# Mutating a nanobody against pyocin activator protein PrtN

The target is pyocin activator protein PrtN, from Gammaproteobacteria.

Target sequence: MSAESSNAIDSEIPLGRLASIRARYGELLDLEQLADFYRYPSVHAVRKAHQRGTLPVKLHRFPRKTGFYAKAEDVAKSVDDMIDV

Starting nanobody, numbered sequentially along the chain: QVQLVESGGGLVQTGDSLRLSCAASGRTSSILLLGWFRQAPGKERELVAAISRFSDITYYADFAKGRFTISRDNAKNMLYLRMSSLKPEDTAVYYCAALRRMEGDHRESDFDYWGQGTQVTVSS

In silico complex, binder last:
């Protein structure tokens, strides 16, 4: 029985947490995508968390982009830091 | 899971400066906000200042603005409070505190971890 029959590259080999985030959102996540990822109820809640200093990722303004973004690599790293042991 | 240890307290005179330190150990990567609180005899513990682990966002109580500066060194897991122009009313036990909850704010009840405190006494 072949372990590769359903081994379509798109489904069987996880690319790791960072690769999964990049595949879904790209290299940068805007506030709506951060709300989606962290399961905040709204972009407003993301802004509030940022203002309180409790957003678990740094926000940046980038040349040629409007608004604030987080790097996918930082979002991936934040999940590792949030594991409650 | 996070341990906090304050140092740098002591007896100083009115007008002096003093720098408090807090060493964090354990699962420090889970911390989102670090803060200093103080408690004078017979009073409730109150926020002095707080700082985000990830940004330059800070909060200061009104009595601290212009006199106190909170800072951090994430590489060394250290939190600092530089206090200048000290007054007798700043006499208190100063506590280091850490918050890990994303829905939290700089209120005392939202902080998950606490140090044992360091005494600051400011004489006339």

All structures and binding effects here are computed predictions, not experimental measurements.

## Ser29Arg and Ser52Ala

Q: The binder's Ser29, in CDR1, rests against target Asp81. Its Ser52, in CDR2, touches target Gly53 and hydrogen-bonds to that backbone. Is predicted binding worse or better with Ser29Arg and Ser52Ala?

A: Better, and this variant replaces the start as the reference. Arg29 forms a salt bridge with Asp81, despite the target's positive Lys77 nearby. Ala52 keeps the Gly53 contact without the hydrogen bond. The new charge pair plausibly helps, though the mutations are not tested separately.

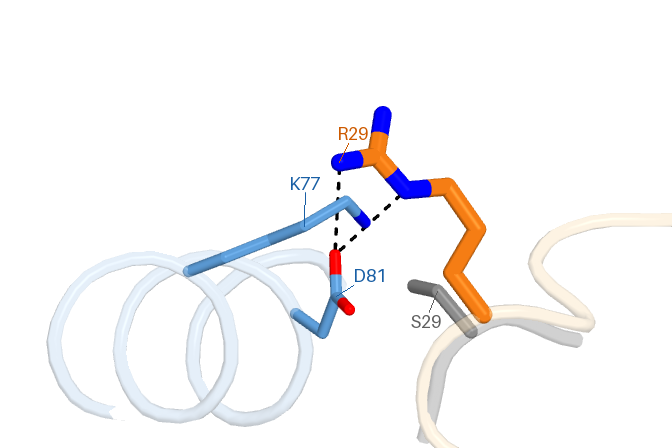
Ser29Arg near target Lys77 and Asp81, with the old side chain gray, the new one orange and target residues blue. The close-ups each come from a single predicted structure, whose polar contacts are dashed; the discussion ignores those that don't recur across predictions.

## Ser30Ala and Leu33Arg

Q: In CDR1, Ser30 grazes target Asp81 and Met82, while Leu33 lies against target Gly53. How do Ser30Ala and Leu33Arg compare with the reference?

A: The variant probably underperforms it and is dropped. Ala30 only brushes Asp81. Arg33 meets target Arg52 and hydrogen-bonds to its backbone, but brings two positive charges close together. Repulsion may contribute in this setting, though either mutation could be responsible.

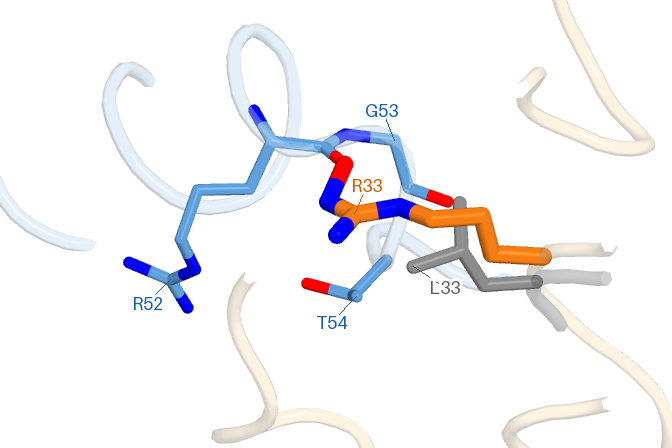
Leu33Arg beside target Arg52, Gly53 and Thr54.

## Ile57Thr and Gly104Asn

Q: Ile57, in CDR2, contacts target His50 and Gly53. Gly104, in CDR3, lightly touches target Arg52 and Thr54. What are Ile57Thr and Gly104Asn likely to do to binding?

A: Likely diminish it greatly, so the reference stays. No reliable complex emerges. Threonine offers less nonpolar surface than isoleucine, and asparagine may crowd a position suited to glycine.

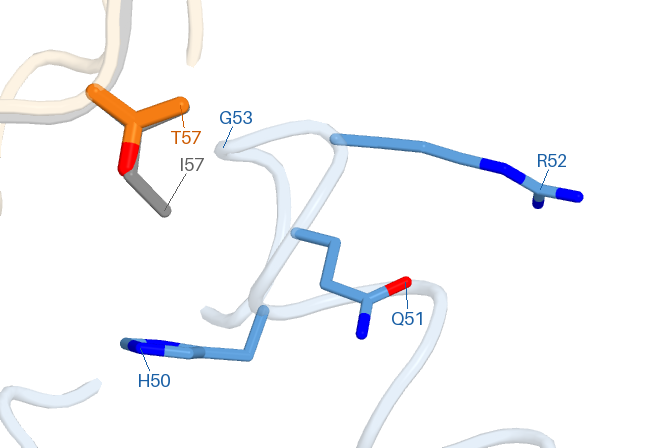
Ile57Thr overlaid on the earlier pose, with target His50, Gln51, Arg52 and Gly53.

## Phe54His

Q: The ring of Phe54, in CDR2, sits against target Pro56. Does the Phe54His variant lose predicted affinity?

A: Yes, a great deal, and it is set aside. The model cannot place it with confidence. Histidine is smaller and more polar, and this version of the binder may depend on phenylalanine's hydrophobic contact.

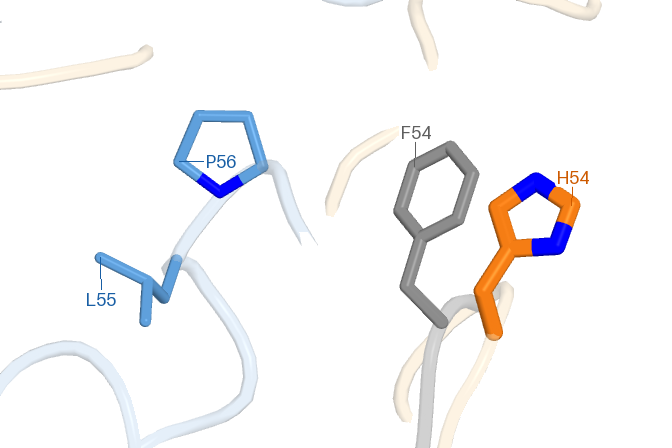
Phe54His overlaid on the earlier pose, near target Leu55 and Pro56.

## Leu33Arg and Ser55Asn

Q: Leu33 still touches target Gly53, and Ser55, in CDR2, has no lasting contact. True or false: relative to the reference, Leu33Arg with Ser55Asn is predicted to favor binding?

A: True, and both are carried forward. Arg33 again lies against target Arg52 and bonds to its backbone. Asn55 reaches target His50 and hydrogen-bonds to the backbone of target Val57 and Leu59. Its amide, reaching farther than serine's hydroxyl, may anchor CDR2. Arg33 has now appeared in both a loss and a gain, so its own contribution is uncertain.

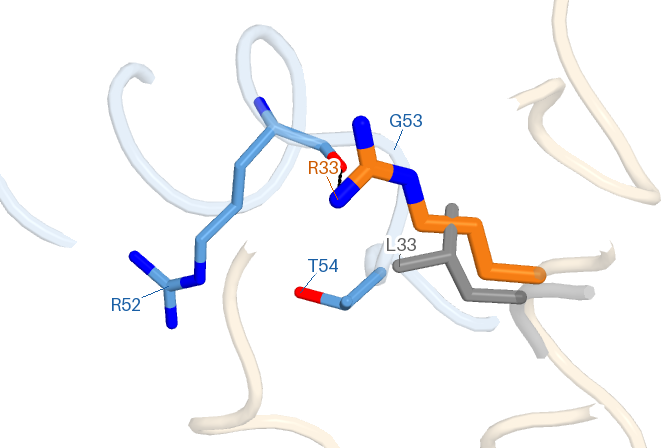
Leu33Arg with target Arg52, Gly53 and Thr54.

## Arg29Tyr and Leu32Val

Q: Arg29 pairs with target Asp81 and lies near target Lys77 and against Asp84. Leu32, also in CDR1, covers target Thr54 and Pro56. Is predicted binding worse or better with Arg29Tyr and Leu32Val?

A: Much worse, with no dependable pose, so neither is kept. Tyrosine cannot form the salt bridge, and the shorter valine may fall short of Pro56.

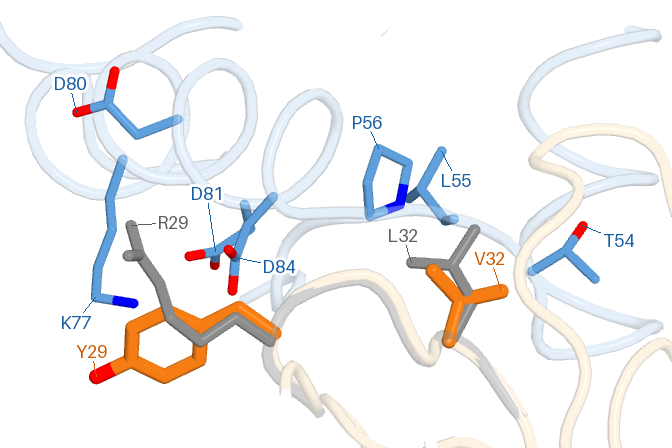
Arg29Tyr and Leu32Val overlaid on the earlier pose, with target Thr54, Pro56, Lys77, Asp81 and Asp84.

## Phe54His with Arg33 and Asn55 present

Q: The binder's Phe54 now contacts both Pro56 and Val57 of the target. How does Phe54His compare with this reference?

A: It probably outperforms it, and becomes the new reference. His54 keeps both contacts, and the binder's Asp56 gains a salt bridge with target Lys58. The same mutation fared very badly before Arg33 and Asn55 arrived. Perhaps the backbone bonds from neighboring Asn55 steady the loop enough for a more polar ring to work.

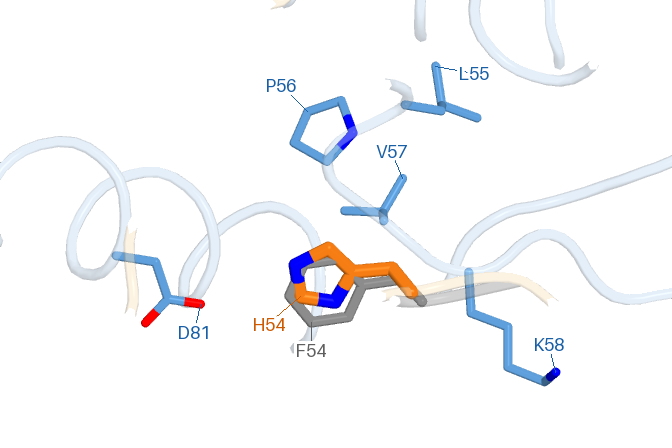
Phe54His beside target Pro56, Val57 and Lys58.

## Ser30Arg, Met102Tyr and Asp105Asn

Q: Ser30 hydrogen-bonds to the backbone of target Asp84. In CDR3, Met102 nestles among target Tyr38, Tyr40, Pro56 and Met82, its backbone bonding to target Arg52 and Thr54. Asp105 lies against that arginine. What are Ser30Arg, Met102Tyr and Asp105Asn likely to do to binding?

A: Likely diminish it sharply, and all are discarded. With no trustworthy pose, the cause is open. Rigid tyrosine may fit poorly where flexible methionine sits, Arg30 adds bulk, and Asn105 removes a negative charge beside Arg52.

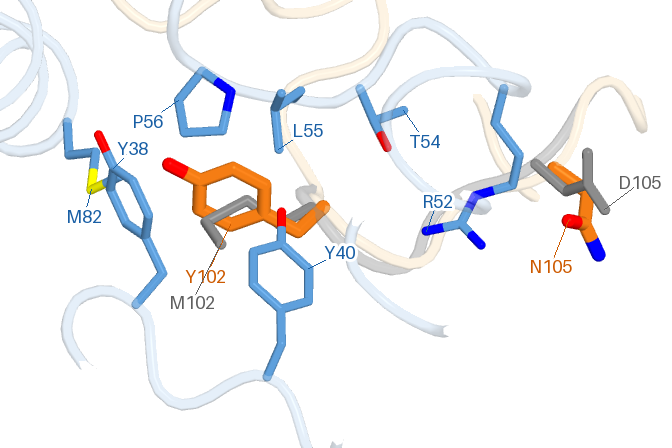
Met102Tyr and Asp105Asn overlaid on the earlier pose, with target Tyr38, Tyr40, Arg52, Pro56 and Met82.

## Glu103Asp

Q: Glu103, in CDR3, only skims target Arg52. Does the Glu103Asp variant lose predicted affinity?

A: No, predicted affinity is about the same, and the reference retains Glu103. Aspartate keeps the charge and the faint contact. The bridge from binder Asp56 to target Lys58 disappears at no evident cost, suggesting it is not essential.

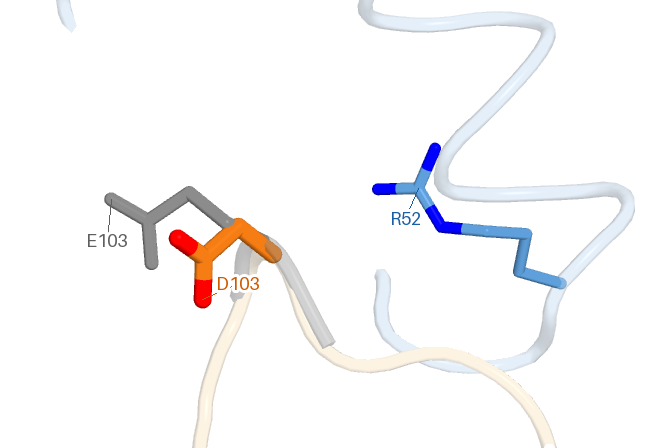
Glu103Asp next to target Arg52.

## Ser30Ala, Leu99Gly and Glu103Asp

Q: Ser30 bonds to target Asp84's backbone, while Leu99, in CDR3, grazes target Thr54 and Glu103 grazes target Arg52. True or false: Ser30Ala, Leu99Gly and Glu103Asp together are predicted to favor binding?

A: False; they would strongly disfavor it and are not adopted. No convincing complex forms. Asp103 alone was neutral, so suspicion falls on losing serine's hydrogen bond or loosening CDR3 with glycine in this background.

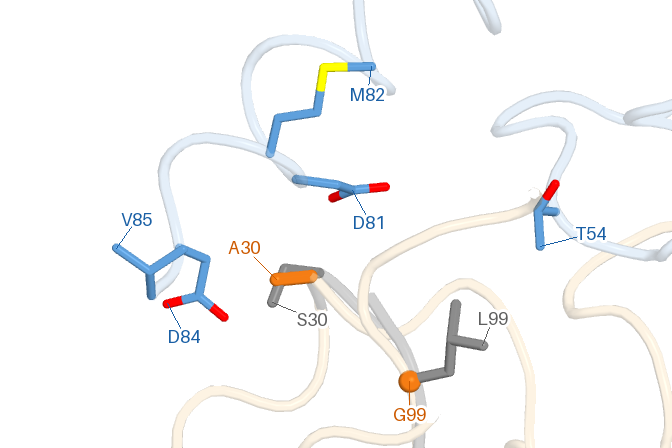
Ser30Ala and Leu99Gly overlaid on the earlier pose, with target Thr54, Asp81, Met82, Asp84 and Val85.

## Glu103Ile and Gly104Ser

Q: Glu103 brushes target Arg52, and Gly104 hydrogen-bonds to that residue through its backbone. Is predicted binding worse or better with Glu103Ile and Gly104Ser?

A: Far worse, with the pose unresolved, and the reference stands. Both variants replacing Gly104 have lost heavily, hinting that the loop needs glycine's backbone freedom. Each carried another mutation, however, and this one also removes a negative charge.

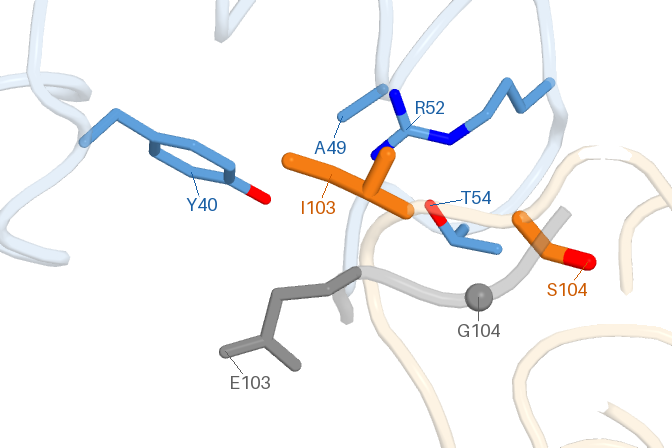
Glu103Ile and Gly104Ser overlaid on the earlier pose, with target Tyr40, Ala49, Arg52 and Thr54.

## Arg100Val and Glu103Asp

Q: Arg100, in CDR3, leans on target Val85, and Glu103 just reaches target Arg52. How do Arg100Val and Glu103Asp compare with the reference?

A: The variant probably underperforms it and is left behind. Neither new residue holds a steady contact. Binder Leu99 settles against target Thr54, but binder Arg27 and Arg29 lose touch with target Asp84, breaking Arg27's salt bridge. Since Asp103 alone was neutral, the likelier problem is that Val100 gives up contacts here without replacing them.

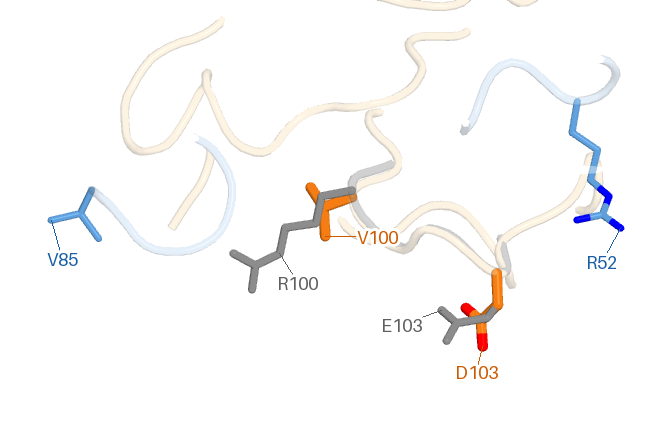
Arg100Val and Glu103Asp with target Arg52 and Val85.

## Ser30Ala, Leu99Gly and Arg100Val

Q: Ser30 bonds to target Asp84's backbone, Leu99 skims target Thr54, and Arg100 touches target Val85. What are Ser30Ala, Leu99Gly and Arg100Val likely to do to binding?

A: Likely enhance it, and all three enter the reference. Ala30 contacts target Ile83, Val100 contacts Ile83 and Val85, and Gly99 has no steady partner. Binder Arg27 leaves Val85 and its Asp84 salt bridge for Ile83. Binder Arg101 gains Val85, and Arg33 gains target Thr54.

Each mutation has appeared in a losing variant, so they seem to cooperate. Glycine may let CDR3 shift so that the target's C-terminal tail presents its hydrophobic side chains to alanine and valine.

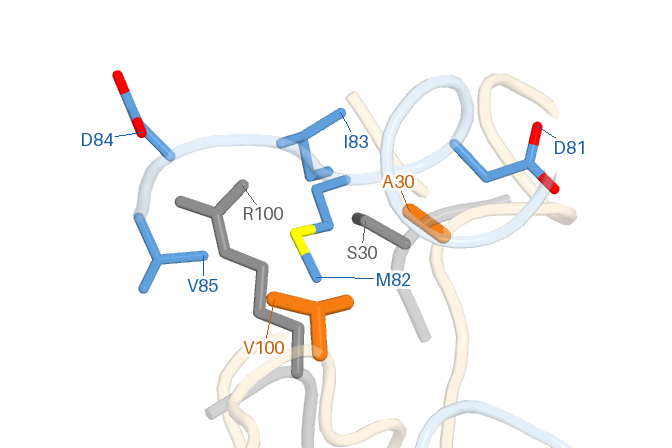
Ser30Ala and Arg100Val along target Asp81, Met82, Ile83, Asp84 and Val85.

## Arg27Leu and Asp56Gln

Q: Arg27, in CDR1, lies against target Ile83, and Asp56, in CDR2, has no persistent partner. Does the variant with Arg27Leu and Asp56Gln lose predicted affinity?

A: Yes, heavily; it has no credible pose and is dropped. The contacts do not explain this, since leucine could plausibly suit Ile83. Both mutations remove charges, which may matter beyond direct contact.

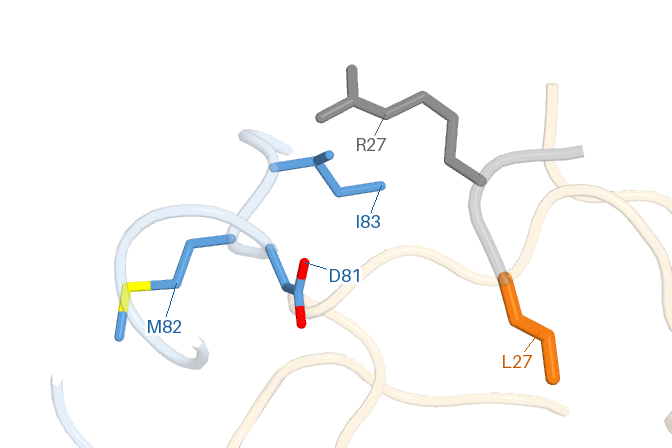
Arg27Leu overlaid on the earlier pose, near target Asp81, Met82 and Ile83.

## Ala30Ser and Val100Arg

Q: Ala30 touches target Ile83, and Val100 touches both Ile83 and Val85. True or false: Ala30Ser and Val100Arg are predicted to favor binding?

A: False; they would greatly disfavor it, so Ala30 and Val100 remain. The complex cannot be modelled reliably. These reversions put polar side chains back at a hydrophobic patch while retaining Gly99. Both variants pairing Gly99 with Arg100 have fared very badly, supporting the idea that glycine needs valine beside it.

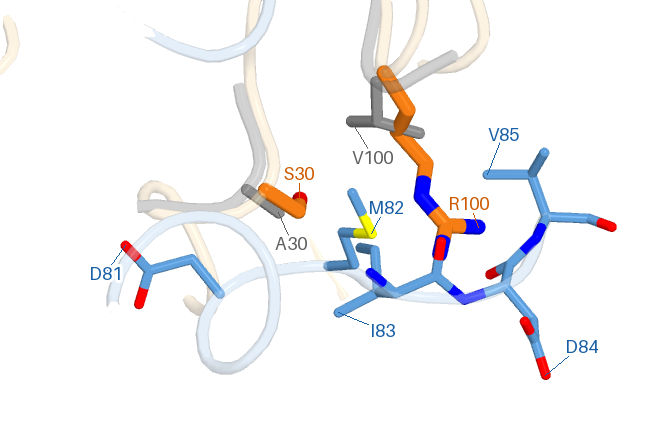
Val100Arg and Ala30Ser overlaid on the earlier pose, along target Asp81 to Val85.

## Leu32His

Q: Leu32 rests on target Thr54 and Pro56. Is predicted binding worse or better with Leu32His?

A: Much worse, with no secure placement, and leucine stays. This single mutation isolates the position. A flat, polar ring probably cannot reproduce leucine's nonpolar fit, and the earlier loss involving valine is consistent with a need for both shape and reach.

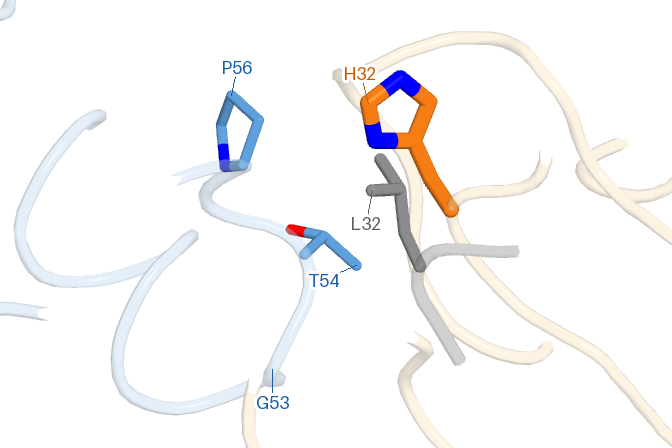
Leu32His beside target Gly53, Thr54 and Pro56.

## Arg29Ser and Met102Phe

Q: Arg29 forms a salt bridge with target Asp81. Met102 contacts target Tyr38, Tyr40 and Pro56, and its backbone bonds to target Thr54. How do Arg29Ser and Met102Phe compare with the reference?

A: The variant probably underperforms it by far and is not kept. Ser29 touches Asp81 without the salt bridge. Phe102 contacts target Tyr38, Pro56 and Met82, with backbone bonds to Tyr40 and Thr54. Meanwhile, binder His54 loses target Val57, and binder Asn55 loses target Lys58. The missing charge pair could be responsible, as could a bulky ring shifting the binder.

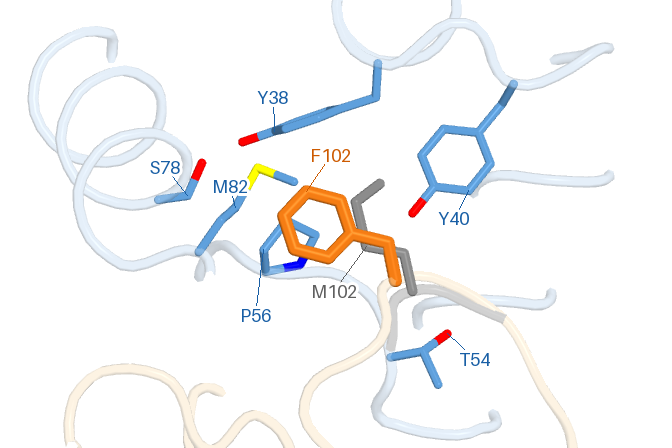
Met102Phe among target Tyr38, Tyr40, Thr54, Pro56, Ser78 and Met82.

## Leu32Gly, Ile57Ala and Met102Tyr

Q: Leu32 covers target Thr54 and Pro56, Ile57 meets target His50 and Gln51, and Met102 sits among target Tyr38, Tyr40 and Pro56. What are Leu32Gly, Ile57Ala and Met102Tyr likely to do to binding?

A: Likely diminish it severely; no firm pose results, and the reference holds. Two hydrophobic side chains shrink while a third becomes a bulky ring. Each position has featured in earlier large losses, so the blame cannot be divided.

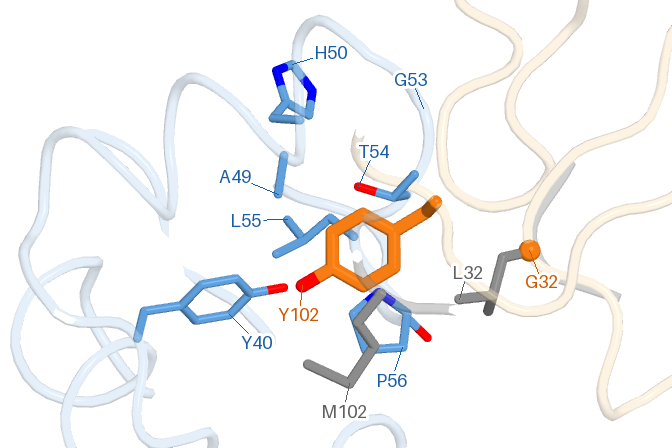
Met102Tyr and Leu32Gly overlaid on the earlier pose, with target Tyr40, His50, Thr54 and Pro56.

## What PrtN wants from a binder

The best design carries Ser29Arg, Ser30Ala, Leu33Arg, Ser52Ala, Phe54His, Ser55Asn, Leu99Gly and Arg100Val. It is predicted to bind far better than the start, with a confidently modelled interface.

Final sequence: QVQLVESGGGLVQTGDSLRLSCAASGRTRAILRLGWFRQAPGKERELVAAIARHNDITYYADFAKGRFTISRDNAKNMLYLRMSSLKPEDTAVYYCAAGVRMEGDHRESDFDYWGQGTQVTVSS

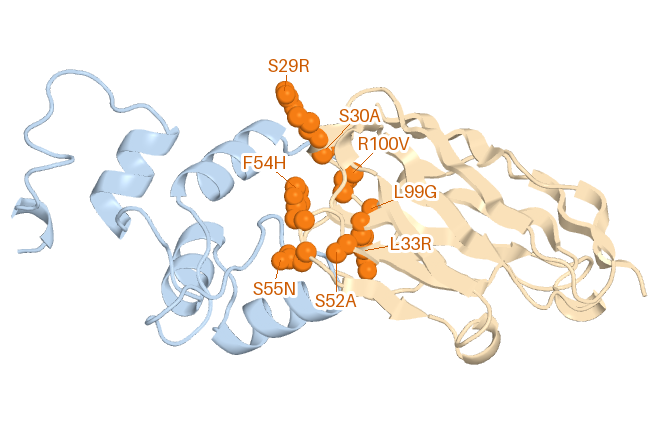
The final complex, with the target pale blue, the binder pale orange and side chains that differ from the start as orange spheres.

The predictions favor nonpolar packing around target Pro56, from binder Leu32 and a flexible Met102 that also reaches target Tyr38 and Tyr40. Binder Ile57 covers target His50 and Gln51. At target Ile83 and Val85, they favor compact hydrophobic side chains, Ala30 and Val100, adopted together with Gly99.

Around that core, they favor a positive Arg29 facing target Asp81 and a negative Asp105 facing target Arg52. The target's exposed backbone takes hydrogen bonds from binder Arg33 at Arg52 and from binder Asn55 at Val57 and Leu59. His54 is favored only with those two in place.

The predictions argue against replacing Leu32 and, less directly because the mutations came in groups, against rings at binder position 102, smaller residues at 57, side chains at 104, removing Arg29, or changing Arg27 and Asp56 together. They also disfavor separating Gly99 from Val100.